Engineer: An arginine is the lone helical residue in this site of strands and loops, on a MoaD/ThiS family protein from a Candidatus Bathyarchaeota archaeon.

The target sequence is MSEVELELVGRFRELFKRKNMRISVEPGATLLEIINELGEAIGVDLRSEFIGPDGKPMEESSLIIVNGRVVDLSRISKHPVNPGDRIVLAPSVAGGG

The starting minibinder is MKAEDKIEALARKNPDDEMVEIFYLLGKNWVADNGDPDEFERASSKLLAIFKKRGIKISDDLIKLYKAFKELIIELNKQ

This is the structural model for those sequences.
Amino acid sequence: MSEVELELVGRFRELFKRKNMRISVEPGATLLEIINELGEAIGVDLRSEFIGPDGKPMEESSLIIVNGRVVDLSRISKHPVNPGDRIVLAPSVAGGG
Amino acid sequence: MKAEDKIEALARKNPDDEMVEIFYLLGKNWVADNGDPDEFERASSKLLAIFKKRGIKISDDLIKLYKAFKELIIELNKQ
């Protein structure tokens, strides 16, 4: 059984209309794959919040924290997700009005 | 007041402060995992450095939250 806990802050909370959720993940899933699946589930291009169209990380816009550690956005396509992981999706810019 | 109580009070005091919320979530993960205090210090300092690099002011309450988590994690590792 492979479930992870997702916590949503700022615009991500608004986008999903909740502050947290548990999600099922396939064995060997990467963080990017999970982000793509989440976006598909709600009909948005969630990937674009983290990776620009040129493939460069959107570090000035977004943070991902996994198990209390900030993740390098340039590596999310290779970052494995394990059962019991706790993932935070958050903005990285102050003053979100 | 115990460190746990300080943490919850600081989070409740700042419900619209995204930086407090992000840090609170980070700290709760470290507490839940009975994490090493030195590793917590490194991870939390990295997050705070990111906030500073983005021009985000580190509020007094965020500093208090950091200190309360550090105190709690050290305390848990003595037991």
């Amino acid at each position: 059984m492979s479930e992870v806990e997702l916590e949503l802050v700022g615009r991500f909370r608004e986008l999903f209309k909740r502050k947290n959720m548990r999600i099922s993940v396939e064995p060997g899933a990467t963080l990017l794959e999970i982000i793509n699946e989440l976006g598909e589930a709600i009909g948005v291009d969630l990937r674009s919040e983290f990776i620009g169209p040129d493939g460069k990380p959107m570090e000035e816009s977004s943070l991902i924290i996994v198990n209390g550690r900030v993740v390098d956005l340039s590596r999310i396509s290779k970052h494995p997700v394990n059962p019991g992981d706790r993932i935070v999706l958050a903005p990285s810019v102050a003053g979100g009005g | 007041m115990k460190a746990e109580d300080k943490i919850e009070a600081l989070a409740r005091k700042n419900p619209d402060d995204e930086m407090v919320e992000i840090f609170y979530l980070l700290g709760k993960n470290w507490v839940a995992d009975n994490g090493d205090p030195d590793e917590f210090e490194r991870a939390s300092s990295k997050l705070l450095a990111i906030f500073k690099k983005r021009g985000i002011k580190i509020s007094d309450d965020l500093i208090k939250l950091y200190k309360a988590f550090k105190e709690l994690i050290i305390e848990l590792n003595k037991q």

How do they meet?

Analyst: Every structure and outcome here is computed, and none is measured. The binder's second helix crosses target Val9, Val88 and Ala90, with Glu21 pairing with that arginine, target Arg13. Its third helix covers target Leu63, Ile65 and Val70.

Engineer: What do the binder edits Glu21 to Gln and Ile50 to Met do?

Analyst: They bring a large predicted loss. Neutral Gln21 gives up the salt bridge to target Arg13, and Met50 keeps target Leu63 but loses Val70. Either could be responsible.

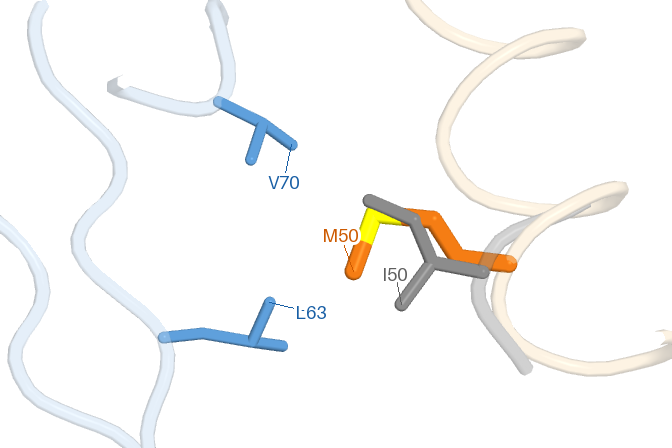
Ile50 to Met near Leu63 and Val70, with the old side chain gray, the new one orange and target residues blue. In every panel, a dashed line is a polar contact in that particular model; the text follows the consensus of the predictions, so the two can differ.

Engineer: And Glu18 to Phe with Ile22 to Arg?

Analyst: Predicted binding is much weaker. Both originally touch target Val9, but the binder now sits differently, with Phe18 against target Phe16 and Arg22 hydrogen-bonded to the target's Glu40 backbone. A charge probably suits Ile22's nonpolar patch poorly.

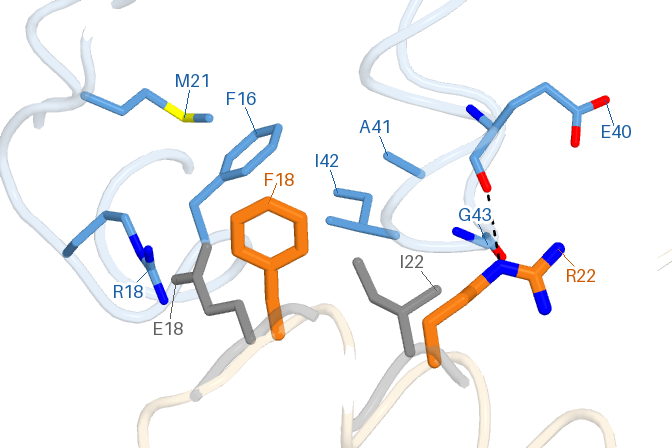
Glu18 to Phe and Ile22 to Arg near target Phe16 and Glu40, with the old binder laid onto the new pose.

Engineer: What about Asn29 to Arg and Arg54 to Asn?

Analyst: That is a predicted gain, and becomes the running best. Arg29 trades a hydrogen bond with target Arg86 for bonds to target Asn67 and the Gly84 backbone. Asn54 bonds to target Ser92, where Arg54 reached the Glu59 backbone. These bonds may outweigh Arg29's like charge beside Arg86 and binder Asp33's lost salt bridge.

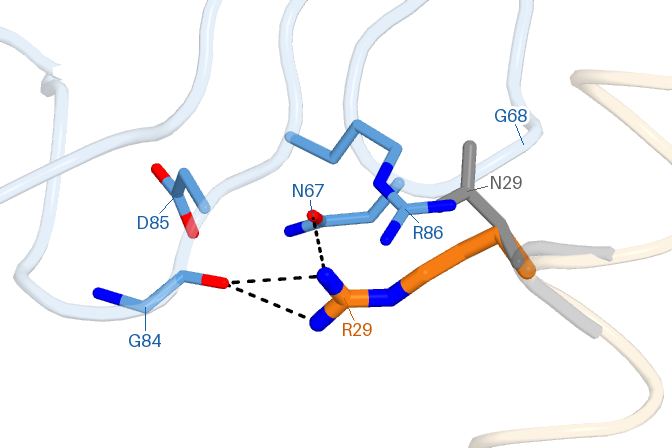
Asn29 to Arg near target Asn67, Gly84 and Arg86.

Engineer: From there, Met19 to Phe and Trp30 to Phe?

Analyst: The pair is expected to reduce affinity sharply. Phe19 covers target Val93 and Ala94, which methionine only grazes. Phe30 still lies against target Gly68 and Arg69, but lacks the indole NH that bonds to Gly68's backbone, a plausible cost.

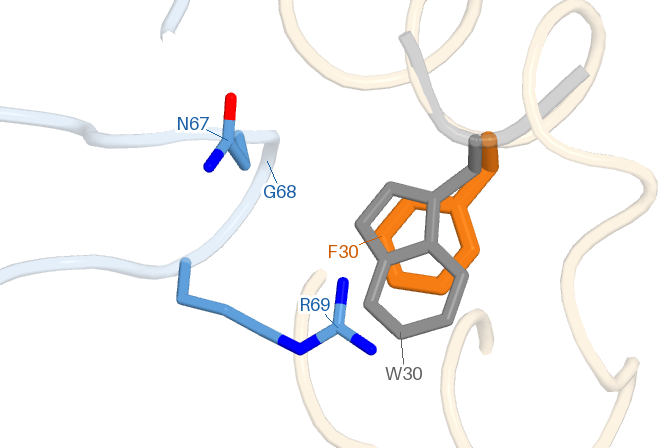
Trp30 to Phe near target Gly68 and Arg69.

Engineer: Suppose Met19 to Phe comes with Leu26 to Ala and Gly35 to Asp?

Analyst: This is predicted to be very harmful, and no reliable binding arrangement emerges. Alanine may leave a gap where Leu26 meets target Gly68. Gly35 has no lasting target contact, though replacing it could strain its loop.

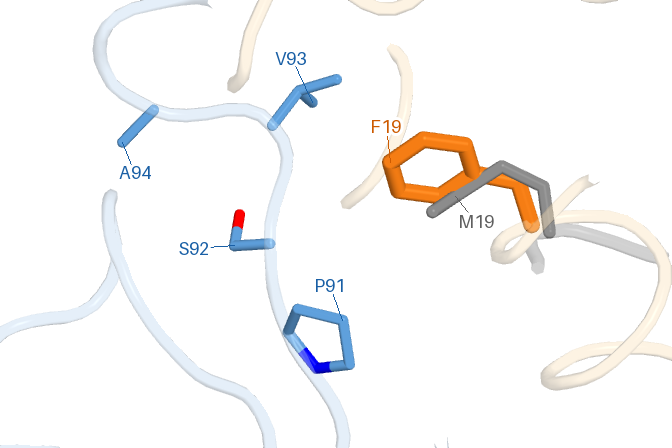
Met19 to Phe near target Val93 and Ala94.

Engineer: How do Phe51 to Asp and Ile56 to Val fare?

Analyst: Predicted binding is far weaker, with the binder's placement uncertain. Phe51 only brushes target Leu63, so a charge there may instead disturb the binder's fold. Valine also shortens the side chain touching target Val93.

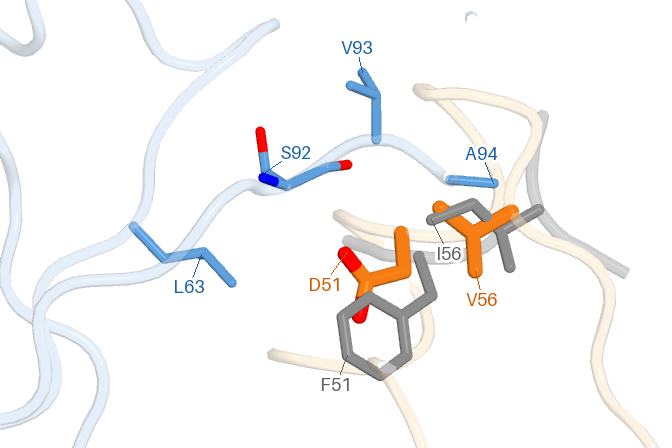
Phe51 to Asp and Ile56 to Val, laid onto the earlier pose, near target Leu63 and Val93.

Engineer: Leu25 to Glu and Glu39 to Tyr?

Analyst: Another large predicted loss, without a dependable complex. Leu25 rests against target Glu7 and Val88, where a carboxylate would likely face repulsion and burial. Tyrosine cannot keep Glu39's salt bridge to target Arg69.

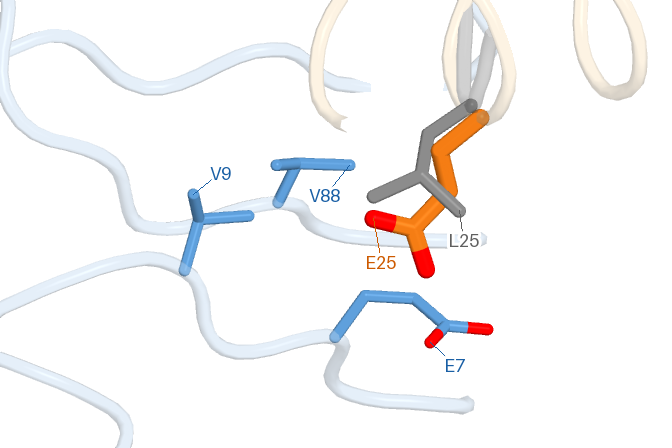
Leu25 to Glu, laid onto the earlier pose, near target Glu7 and Val88.

Engineer: What of Met19 to Phe, Phe23 to Leu and Ala32 to Glu?

Analyst: They are predicted to be beneficial, and all carry forward. Glu32 forms a salt bridge with target Arg86, which alanine cannot, and Phe19 settles against target Val93. Position 23 stays off the interface. Credit cannot be divided, but Phe19 is evidently tolerated in this company.

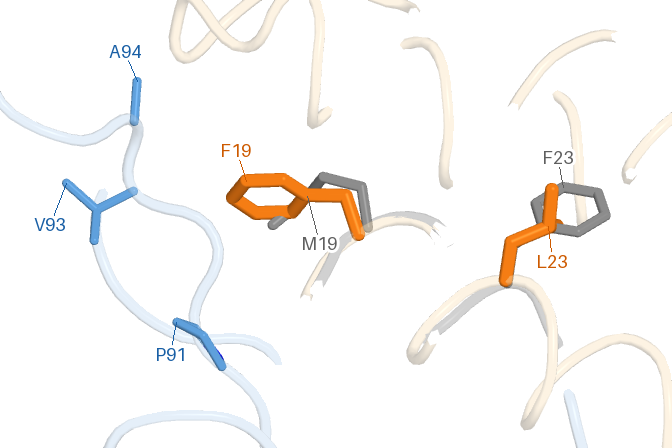
Met19 to Phe and Phe23 to Leu, with target Pro91, Val93 and Ala94.

Engineer: Next, Ala11 to Ile, Trp30 to Phe and Ile56 to Val?

Analyst: These are predicted to be strongly deleterious. Phe30 again forfeits the bond to target Gly68, and Val56 keeps target Val93 but loses Ser92. Position 11 makes no lasting contact either way. The repeat casts suspicion on Phe30 without isolating it.

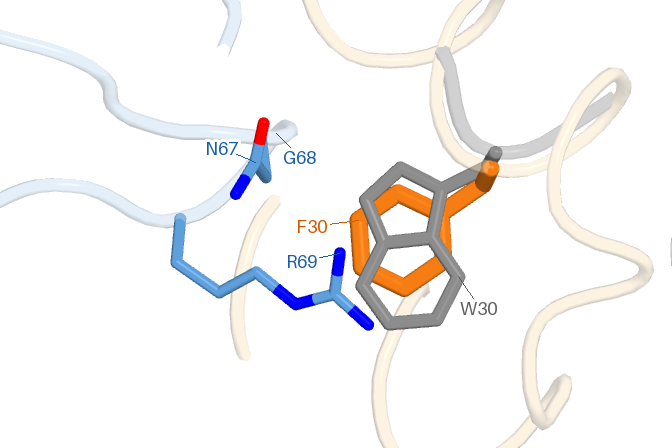
Trp30 to Phe beside target Asn67, Gly68 and Arg69.

Engineer: And Glu18 to Gln with Phe51 to Leu?

Analyst: The pair is predicted to be neutral, so the running best stands. Gln18 leaves target Val9 and Gly10, keeps Pro91 and bonds to the Val93 backbone. Leu51, like phenylalanine, only skims the target. Position 18 apparently needs no charge, nor 51 a ring.

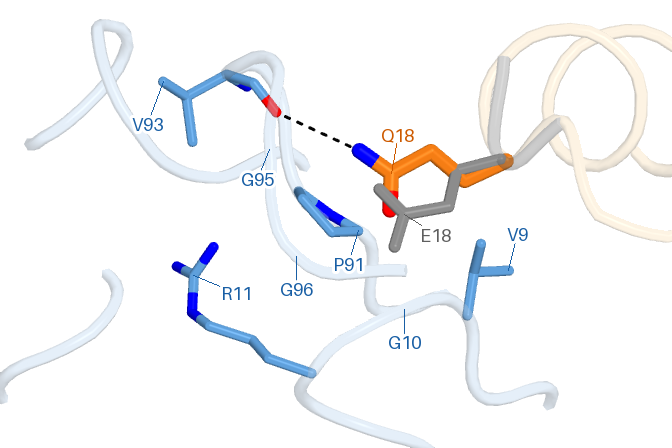
Glu18 to Gln near target Val9, Pro91 and Val93.

Engineer: What about Glu18 to Asp with Tyr66 to Ala?

Analyst: That is expected to enhance affinity, and becomes the running best. The shorter Asp18 retains target Val9 and Pro91 while dropping Gly10. Position 66, on the fourth helix, is off the interface throughout. The contacts do not explain this gain.

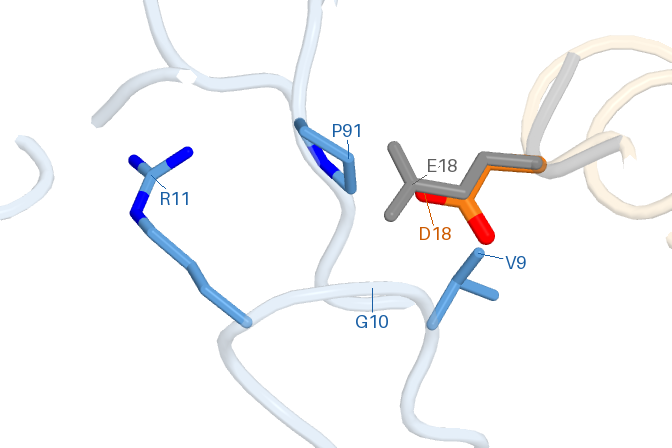
Glu18 to Asp near target Val9, Gly10 and Pro91.

Engineer: Then Arg29 to His and Asn54 to Arg?

Analyst: They are predicted to be harmless, without improving on the running best. His29 swaps bonds to target Asn67 and Gly84 for bonds to Glu7 and the Gly68 backbone, and binder Asp33 pairs with target Arg86 again. Arg54 keeps the bond to target Glu59 but loses those to Ser92. The exchanges may cancel.

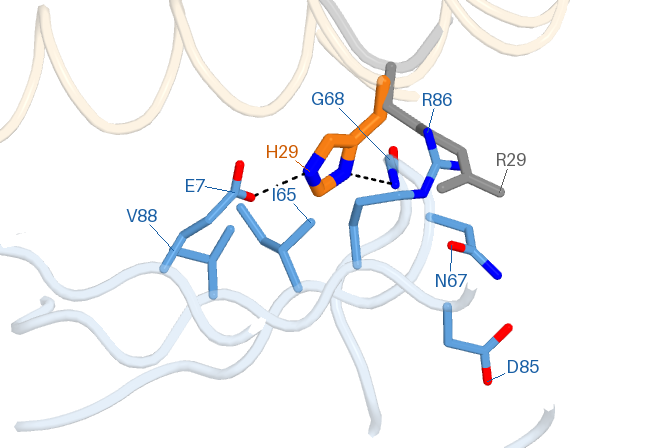
Arg29 to His near target Glu7, Asn67 and Gly68.

Engineer: Glu21 to Gln with Arg29 to Tyr?

Analyst: Predicted binding is weaker. Gln21 again loses the salt bridge to target Arg13. Tyr29 spreads across target Asn67, Gly68, Arg86 and Val88 without arginine's hydrogen bonds. That added contact and Asp33's restored salt bridge seem insufficient compensation.

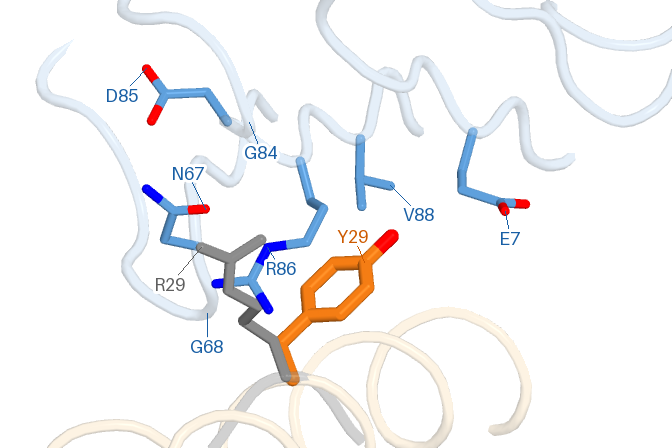
Arg29 to Tyr near target Asn67, Arg86 and Val88.

Engineer: How about Ile22 to Ala and Arg29 to Lys?

Analyst: The result is a large predicted loss. Ala22 scarcely reaches the target, whereas isoleucine covers its Val9 and Ala90. Lys29 keeps the charge but loses the bonds to target Asn67 and Gly84. Both losses may matter.

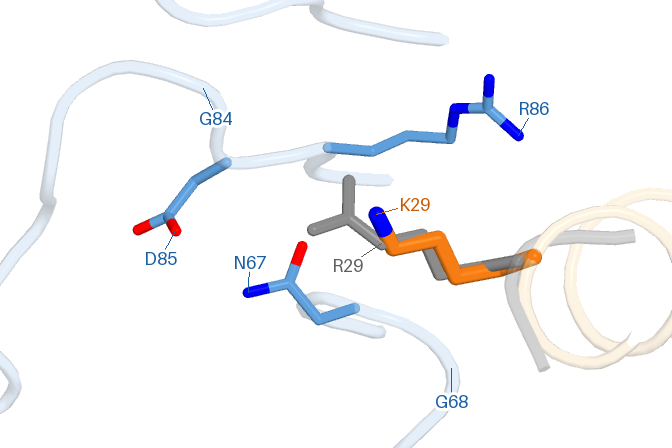
Arg29 to Lys near target Asn67, Gly68 and Gly84.

Engineer: Phe19 to Tyr, Leu25 to Ala and Glu32 to Arg?

Analyst: They are expected to reduce affinity greatly, and the complex is too uncertain to read. By inference, Ala25 uncovers target Val88, Arg32 repels its former partner, target Arg86, and Tyr19 brings a hydroxyl near nonpolar target Val93.

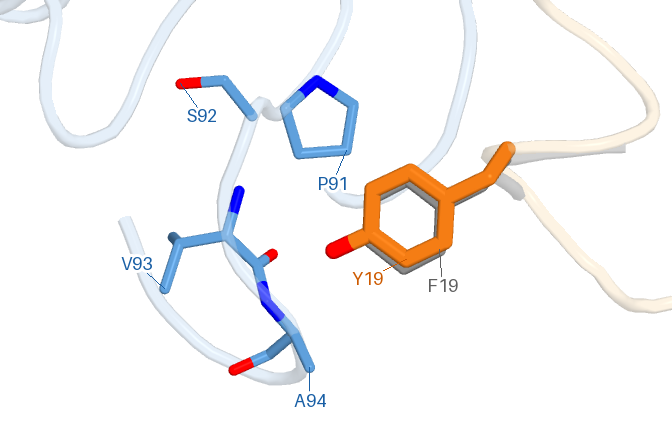
Phe19 to Tyr, laid onto the earlier pose, near target Val93 and Ala94.

Engineer: And Trp30 to Phe, Glu39 to Val and Ile50 to Val?

Analyst: Predicted binding is far weaker, with no trustworthy placement. The edits remove the groups that bond to target Gly68 and pair with Arg69, and trim the side chain covering target Leu63 and Val70.

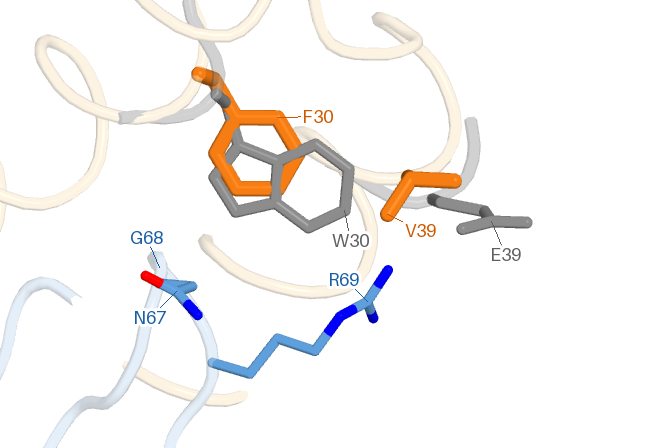
Trp30 to Phe and Glu39 to Val near target Gly68 and Arg69.

Engineer: What do Asp18 to Glu and Arg29 to Leu give?

Analyst: A large predicted loss. Glu18 touches target Gly10 instead of Val9 and Pro91. Leu29 lies against target Asn67 and Arg86 but cannot make arginine's bonds. Binder Leu25, Leu47 and Ile50 also lose nonpolar contacts, suggesting a looser fit overall.

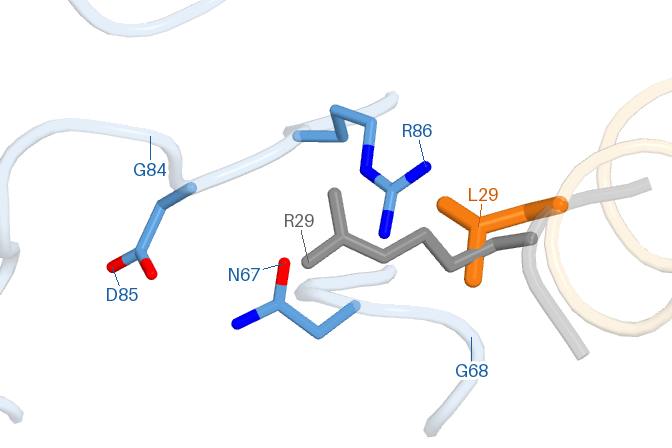
Arg29 to Leu near target Asn67, Gly84 and Arg86.

Engineer: Asp18 to Met with Glu21 to Tyr?

Analyst: This is predicted to be severely deleterious, and no credible complex forms. Both acids beside target Val9 become larger, uncharged residues. Losing the salt bridge to target Arg13 probably contributes, as every design without Glu21 falls behind.

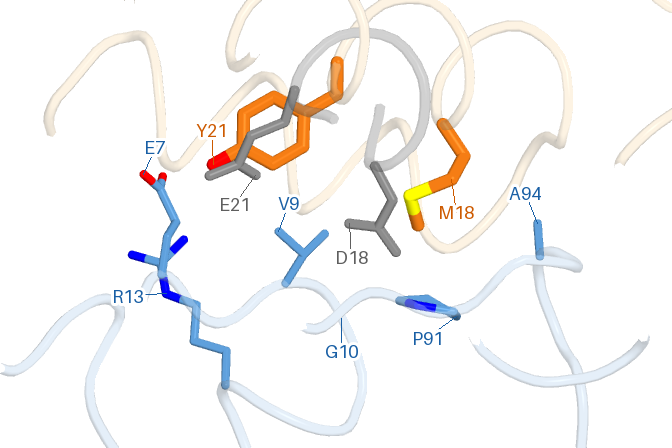
Asp18 to Met and Glu21 to Tyr near target Val9, Arg13 and Pro91.

Engineer: Which design is best overall?

Analyst: The one combining Glu18 to Asp, Met19 to Phe, Phe23 to Leu, Asn29 to Arg, Ala32 to Glu, Arg54 to Asn and Tyr66 to Ala. Its predicted binding is far stronger than the starting design's, and its interface is modelled with confidence.

Its sequence is MKAEDKIEALARKNPDDDFVEILYLLGKRWVEDNGDPDEFERASSKLLAIFKKNGIKISDDLIKLAKAFKELIIELNKQ

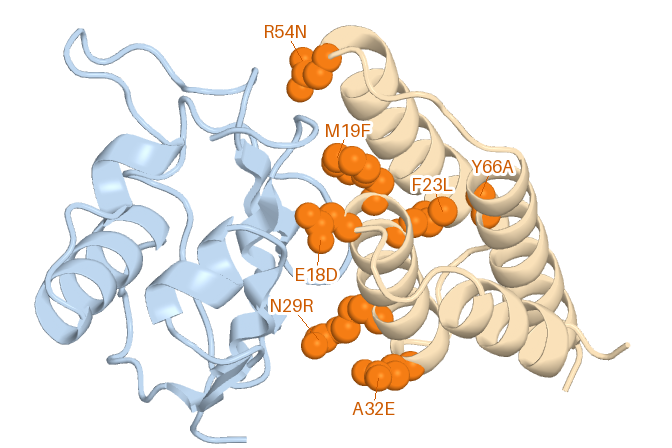
The final complex, with the target pale blue, the binder pale orange and side chains that differ from the start as orange spheres.

Engineer: So what does this target want?

Analyst: Edits always come in groups, so each preference is an inference. The predictions favor acids at binder positions 21, 32 and 39, facing target Arg13, Arg86 and Arg69. They favor substantial nonpolar side chains at 19, 22, 25, 26, 47, 50 and 56, over the target's hydrophobic surface from Val9 and Val88 to Val70 and Val93.

Around those, they favor Trp30 bonding to target Gly68, a hydrogen-bonding arginine or perhaps histidine at 29, Asn54 by target Ser92, and a small polar residue such as Asp18. They disfavor shrinking or charging the nonpolar positions, removing those three acids, and replacements at 29 or 30 that keep contact but lose the hydrogen bonds.